Tuning a minibinder against a bacterial nucleotidyltransferase

The target, a bacterial nucleotidyltransferase family protein or one domain of it: MDGNDDLKQYSRIPTIEDLVELCRNLNAHQVRYVVVGGFAVIHSGYIRATADIDLLVEDSSENIERLKKALAYLPDGEVDQIADTDFLRYQVVRVAGEITVDLLARAGDVTFPAAKDQIQYETIGGVAIPYLKPSVLIQTKSGIRPKDIQDRIFLQKLIDQNKDYSK

The starting minibinder, 77 residues long: NLVKKIINYYMENFPELLKYLPNSKEELKEFADEYLEDFKESVKFYTKYITEEEKEFAKRVYEEFKEIFKEKIEEKQ

The two are predicted to dock like this:
Amino acid sequence: MDGNDDLKQYSRIPTIEDLVELCRNLNAHQVRYVVVGGFAVIHSGYIRATADIDLLVEDSSENIERLKKALAYLPDGEVDQIADTDFLRYQVVRVAGEITVDLLARAGDVTFPAAKDQIQYETIGGVAIPYLKPSVLIQTKSGIRPKDIQDRIFLQKLIDQNKDYSK
Amino acid sequence: NLVKKIINYYMENFPELLKYLPNSKEELKEFADEYLEDFKESVKFYTKYITEEEKEFAKRVYEEFKEIFKEKIEEKQ
Repeated sequence: MDGNDDLKQYSRIPTIEDLVELCRNLNAHQVRYVVVGGFAVIHSGYIRATADIDLLVEDSSENIERLKKALAYLPDGEVDQIADTDFLRYQVVRVAGEITVDLLARAGDVTFPAAKDQIQYETIGGVAIPYLKPSVLIQTKSGIRPKDIQDRIFLQKLIDQNKDYSK
Repeated sequence: NLVKKIINYYMENFPELLKYLPNSKEELKEFADEYLEDFKESVKFYTKYITEEEKEFAKRVYEEFKEIFKEKIEEKQ
């Protein structure tokens, strides 16, 4: 899903400000979600570019309706076309506009219900942004792409060094 | 300095990354292209302004990665 050629010509690389605005809207609509993918790894202290914003979401009908309302602010996204069954049919539900937001019901072997008690929050620009701790986030990185492998290497170092303690 | 931090993160992880390379020649070529592009984009995206020293450093590191991948690709059939 990452790196669709058509989307590379139109979507720009998202910034931290884009993530904050997205999460502001998601929180305002009480969406059940957590940030995964590249931005979650960057939050853990690894510096790299990422092409989209990845969200692990609860795939309940209620949450999908909240999600559609929260994403309505994105220009030229066809958010109203997202259906409950899309998460049964597709591994990634992509909302492509000025920036790309990828919605997943499962990241690697991790689902939102399985991860919800492992969410850590960071406040940026007055917005609480939900992230997974490294020991859970690494479970979402099952890909074989260089960025997935490098993310796992970094996260494993964090786990080995200090993630076994609460400090 | 952010640019140096970015470059160092890639350099520090590179030796371990080499342990997980794809087995096929064509997959390895794609892997290498993707890695080099990710490195280049990370340097460009997170710094609006880059000194000539930093640009030359990034260029040397990029070429070193590229040469190592070239050697690994040639080791395949």

The site combines a target loop, G45 to A49, with a mostly helical stretch from R145 to K157, plus I13 from another loop. Two binder helices lie across this surface. Nothing here is measured in a lab: structures and outcomes alike are computed predictions. Each mutant is built on and compared with the current lead, the best design so far.

The first mutant, E34->N with S42->L, ranks far worse. In the starting binder's second helix, E34 rests against target R145 and P146, while S42 touches target R48 and hydrogen bonds to the A49 backbone. Leucine's side chain cannot make that bond, but the mutant has no reliable placement to confirm a cause.

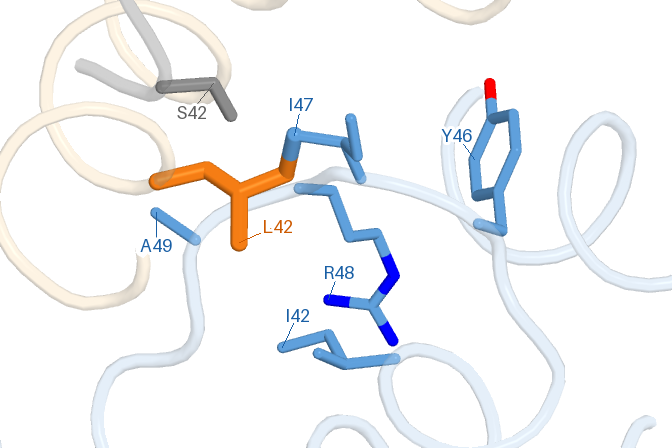
S42->L near target R48 and A49, with the old side chain gray, the new one orange and target residues blue. Only one of the repeated predictions is pictured each time, with dashes for its possible hydrogen bonds; the description keeps to bonds found in a majority of the models.

E34->Q with F45->Y is predicted to be strongly deleterious. Glutamine removes a negative charge beside target R145, and tyrosine adds a hydroxyl to the ring that meets target I13. The modelled complex is too uncertain to separate the two effects.

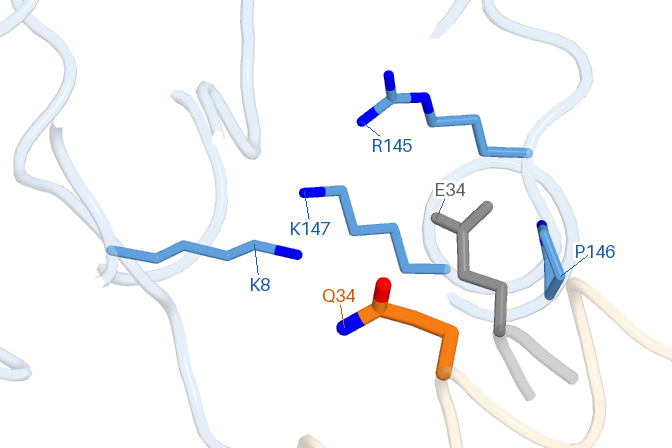
E34->Q, overlaid on the earlier pose, near target R145, P146 and K147.

Combining L2->I, Y35->F, S42->D and F45->Y ranks better, and all four carry forward. Binder I2 still meets target I47, D42 keeps serine's contacts, and Y45 stays against target I13. Binder F35 retains target P146 but loses Q150. Aspartate may suit the positive charge of target R48, though the contacts show no clear source of the gain. Since tyrosine is tolerated at position 45 here, suspicion for the previous loss falls on E34->Q.

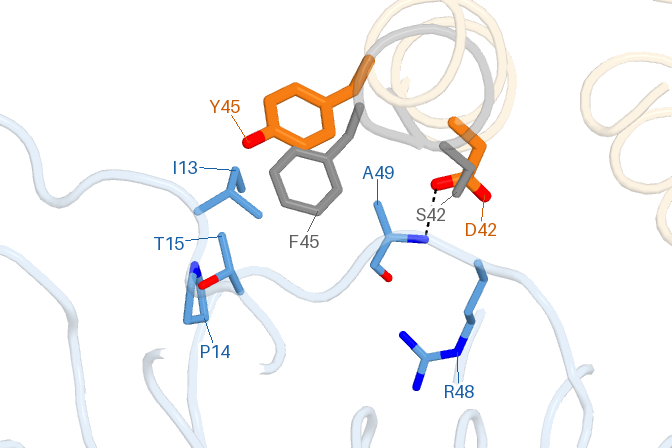
S42->D and F45->Y with target I13, R48 and A49.

With I2->L and L17->W, the modelled interaction gets weaker. Binder L17 touches target I149 and Q150, and tryptophan adds I153 and P146, including a hydrogen bond to the latter's backbone. Meanwhile, leucine at position 2 only grazes target I47. That looser fit, or the cost of accommodating a bulky ring, may outweigh the added contacts.

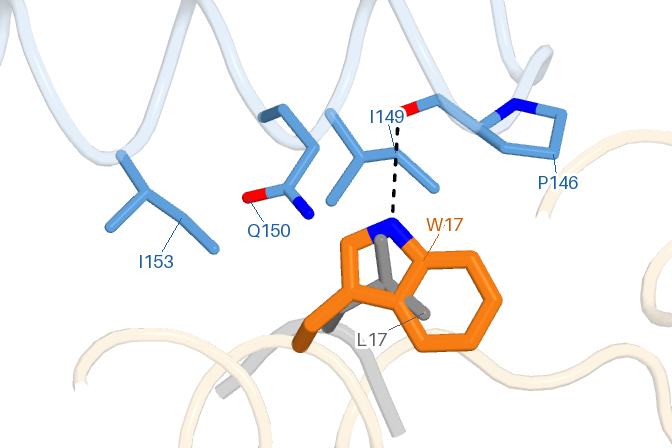
L17->W among target P146, I149, Q150 and I153.

E34->I with D42->F is expected to give a much weaker binder. Both mutations replace an acid beside a target arginine, R145 or R48, with a hydrophobic group. Lost charge pairing is a plausible cause, although the mutant cannot be placed with confidence.

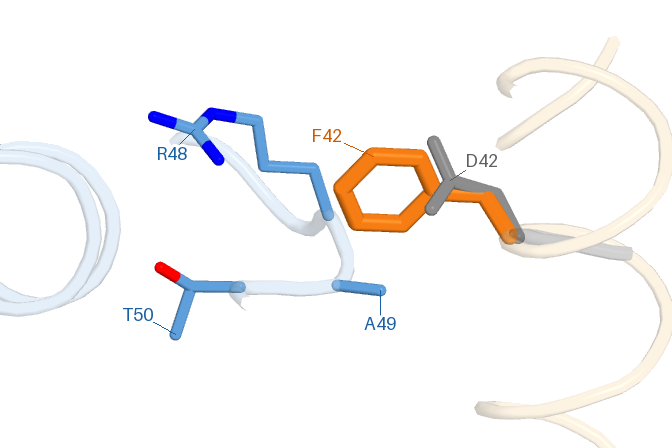
D42->F, overlaid on the earlier pose, near target R48, A49 and T50.

I7->L with N13->Y is predicted to be beneficial, and this mutant becomes the current lead. Position 7 makes no consistent target contact before or after. Binder N13 touches target I153 and hydrogen bonds to K157, whereas tyrosine gives up that bond and lies against target Y46, I153, F154 and K157. A ring spanning the target's loop and helix is the likelier explanation, though the mutations are not tested separately.

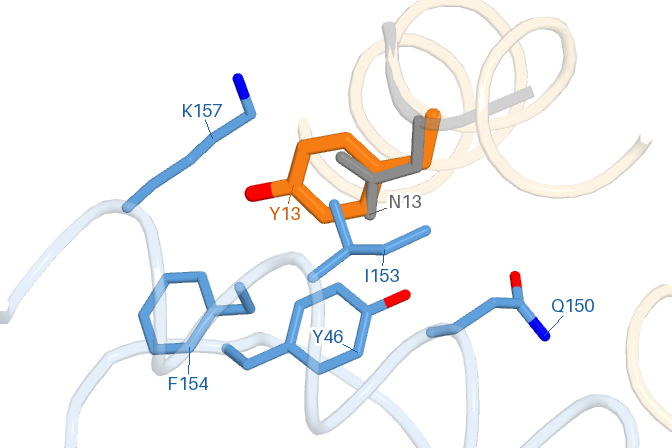
N13->Y with target Y46, I153, F154 and K157.

The mutant carrying I2->V, E16->K, L17->P and E37->T ranks far worse. In the current lead, binder I2, E16 and L17 meet target I47, I153 and I149 respectively, while E37 has no lasting contact. No dependable complex emerges for the mutant. Proline lacks the backbone hydrogen that a helix relies on, so it may distort the first helix.

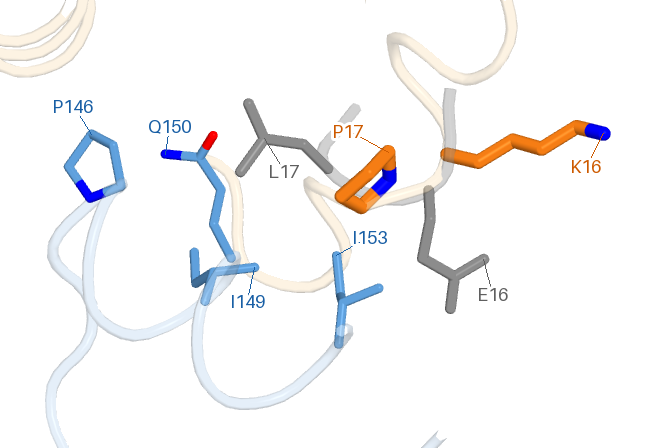
L17->P and E16->K, overlaid on the earlier pose, near target I149 and I153.

I6->E with D38->E makes the modelled interaction much weaker. Binder E38 keeps the contact with target K147 and gains a salt bridge to R145, and binder Y20 picks up target I153. However, the packing of I6 against target I47 gives way to glancing contacts along the loop. Putting a charge at this hydrophobic spot probably costs more than the bridge returns.

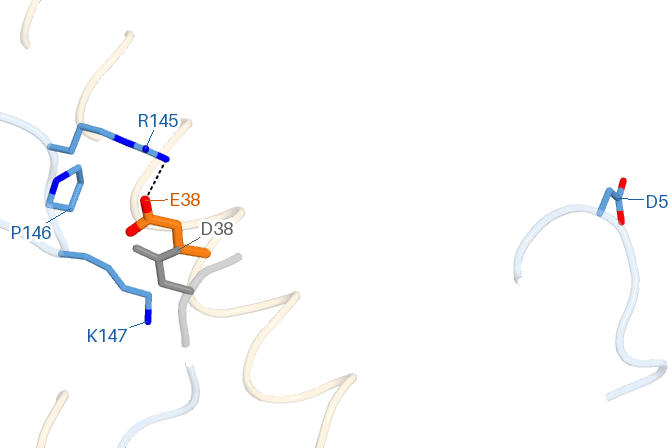
D38->E near target R145, P146 and K147.

Together, I2->L, E16->R, E34->S and D42->E are predicted to be strongly deleterious. In the current lead, E34 forms a salt bridge with target R145, which serine cannot replace. A longer acid at position 42 might also miss the target's A49 backbone. With four mutations and an uncertain placement, both ideas remain guesses.

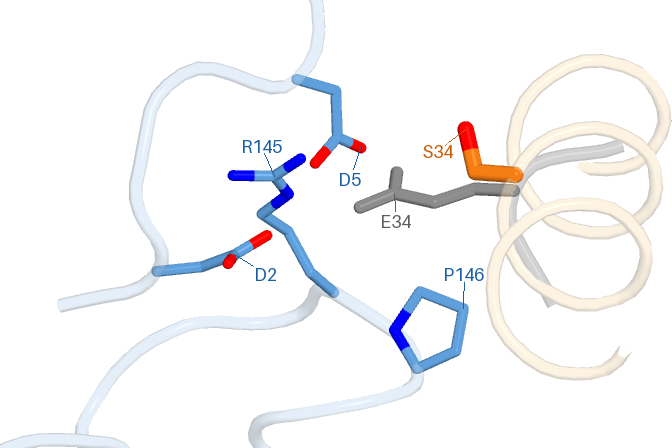
E34->S, overlaid on the earlier pose, near target R145 and P146.

E16->D with Y20->N ranks worse. Position 16 still touches target I153 and position 20 still touches target I149, so the contact partners do not explain the drop. The smaller polar side chains may simply cover these isoleucines less well.

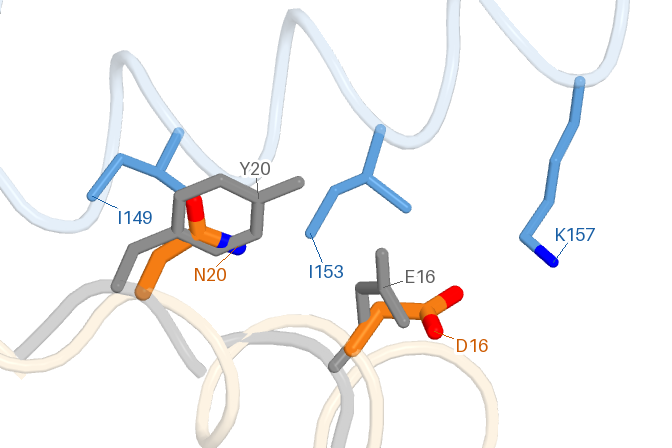
E16->D and Y20->N with target I149, I153 and K157.

A weaker binder is expected from D38->E with Y45->V. Binder E38 stays against target K147 and adds a hydrogen bond to its backbone, and binder F35 gains target Q150. Valine keeps the tyrosine's contact with target A49 but loses I13, suggesting that the reach of a ring matters at position 45.

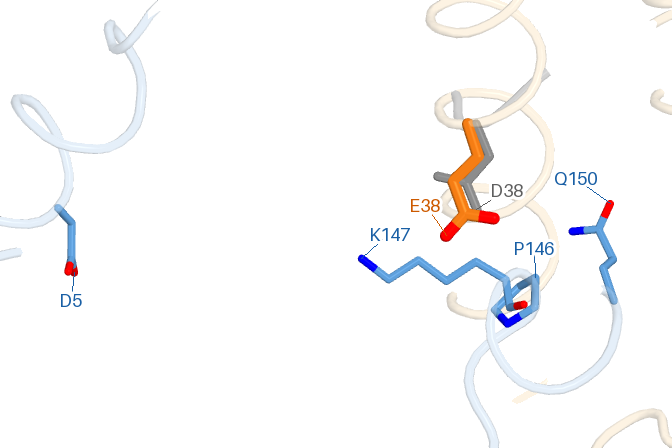
D38->E near target P146, K147 and Q150.

With Y9->Q and Y10->R, the modelled interaction gets stronger, and both join the current lead. Glutamine loses target F154 but keeps target Y46 and the hydrogen bond to the G45 backbone, adding another to the I47 backbone. Where binder Y10 only brushes target Q150, arginine lies against target Y46 and hydrogen bonds to both it and the I47 backbone. Binder F35 also gains target Q150. Flexible polar side chains seem well suited to this loop's available backbone groups.

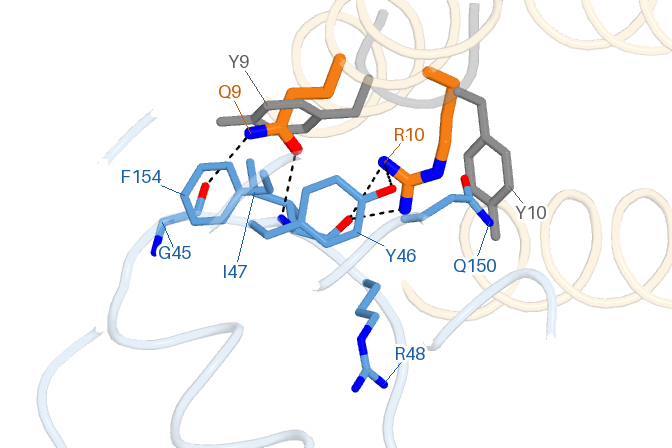
Y9->Q and Y10->R with target G45, Y46 and I47.

F31->I with E34->W ranks far worse. Binder F31 spans target P146 and I149, but isoleucine reaches only P146. Tryptophan meets target P146, K147 and Q150 at the expense of the R145 salt bridge. The first helix gains some packing, yet Q9 loses its bond to target G45 and R10 lets go of target Y46, suggesting a disturbance across the interface.

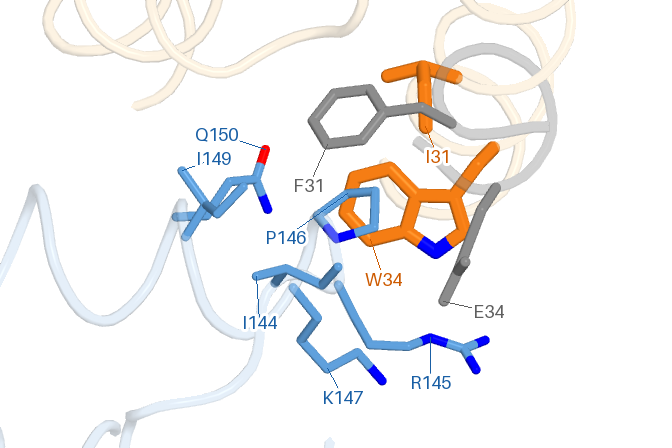
E34->W and F31->I near target R145, P146 and I149.

Y13->L with E16->Y is predicted to be neutral, so the current lead stays. Leucine keeps target Y46, I153 and F154 while losing K157. Position 16 remains against target I153, now joined by binder Y20. Hydrophobic coverage may be what counts at position 13, although the two mutations could also offset each other.

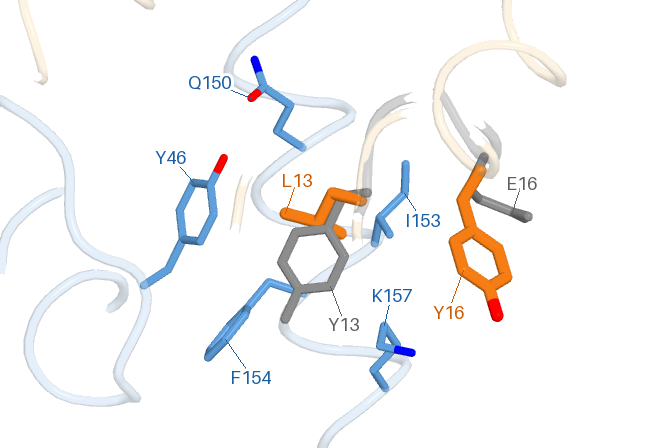
Y13->L and E16->Y with target Y46, I153, F154 and K157.

R10->M with F31->G is expected to yield a much weaker binder. Methionine loses arginine's hydrogen bonds to the loop and only skims target Q150. Glycine leaves target I149 and hardly reaches P146, and it may also loosen its own helix. Binder I2, Q9 and F35 lose contacts with target I47, G45 and P146 respectively, although Q9 gains packing against I47.

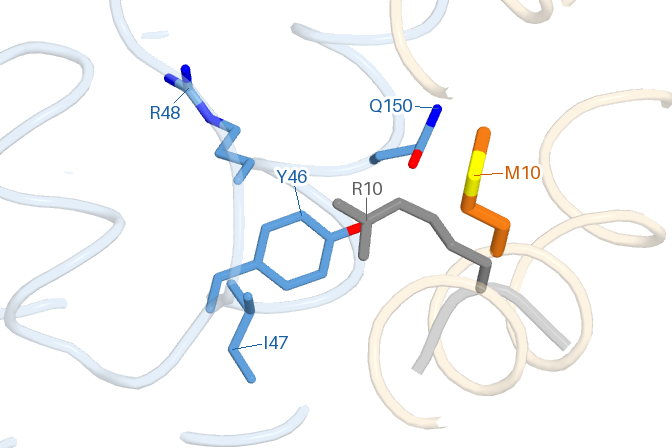
R10->M near target Y46, I47 and Q150.

F31->V with D38->H ranks worse. Histidine settles against target K147, which aspartate only grazes in the current lead, while valine keeps target P146 but loses I149. Every smaller residue tried at position 31 drops that contact, which argues for phenylalanine, though each comes with a second mutation.

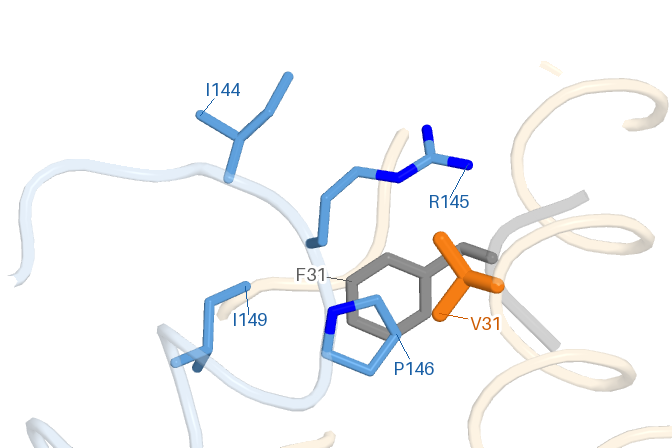
F31->V near target P146 and I149.

Q9->I, Y13->D, E34->W and E41->S together make the modelled interaction much weaker. They remove the glutamine that bonds to the target loop, put a charge where Y13 covers a hydrophobic patch, and take away the partner of target R145. Binder E41 has only a faint contact with target A49 to lose. The mutant's placement is unreliable, so the blame cannot be divided.

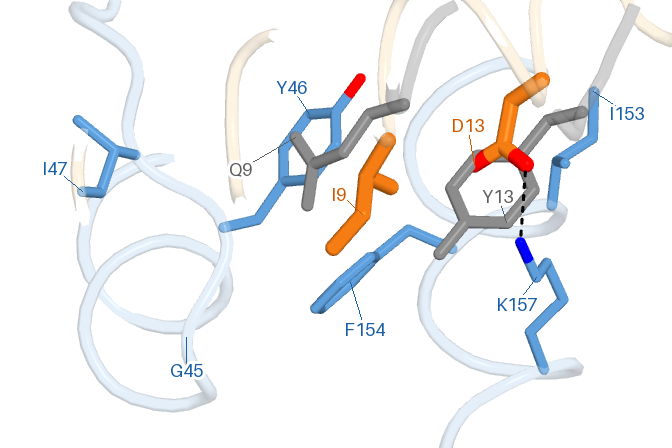
Y13->D and Q9->I, overlaid on the earlier pose, near target Y46, I47 and F154.

The best design overall carries L2->I, I7->L, Y9->Q, Y10->R, N13->Y, Y35->F, S42->D and F45->Y. It ranks far better than the start, and its interface is predicted with confidence.

Its sequence: NIVKKILNQRMEYFPELLKYLPNSKEELKEFADEFLEDFKEDVKYYTKYITEEEKEFAKRVYEEFKEIFKEKIEEKQ

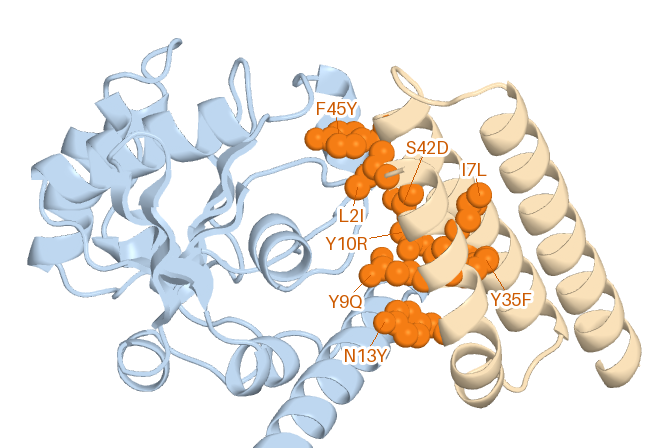
The final complex, with the target pale blue, the binder pale orange and side chains that differ from the start as orange spheres.

Along the target's loop, the predictions favor hydrogen bonds to the backbone flanked by hydrophobic packing. Binder Q9 and R10 supply the bonds to target G45 and I47, while binder D42 and the binder's own Y46 bond to target A49 and R48. Isoleucines at binder positions 2 and 6 cover target I47, and an aromatic ring at position 45 reaches target I13.

Along the target's helix, they favor sizeable hydrophobic side chains: tyrosine or perhaps leucine at binder position 13 against target I153 and F154, with binder L17, Y20, F31 and F35 covering target I149 and P146. Glutamate at position 34 appears worth keeping beside target R145, since every mutant that replaces it ranks far worse.

Because the mutations come in groups, these preferences are inferences. On that footing, the predictions argue against acids at binder positions 6 and 13, hydrophobic residues at 42, smaller side chains at 31 and 45, and proline or glycine within the contacting helices. Extra contacts elsewhere do not appear to make up for losing these anchors.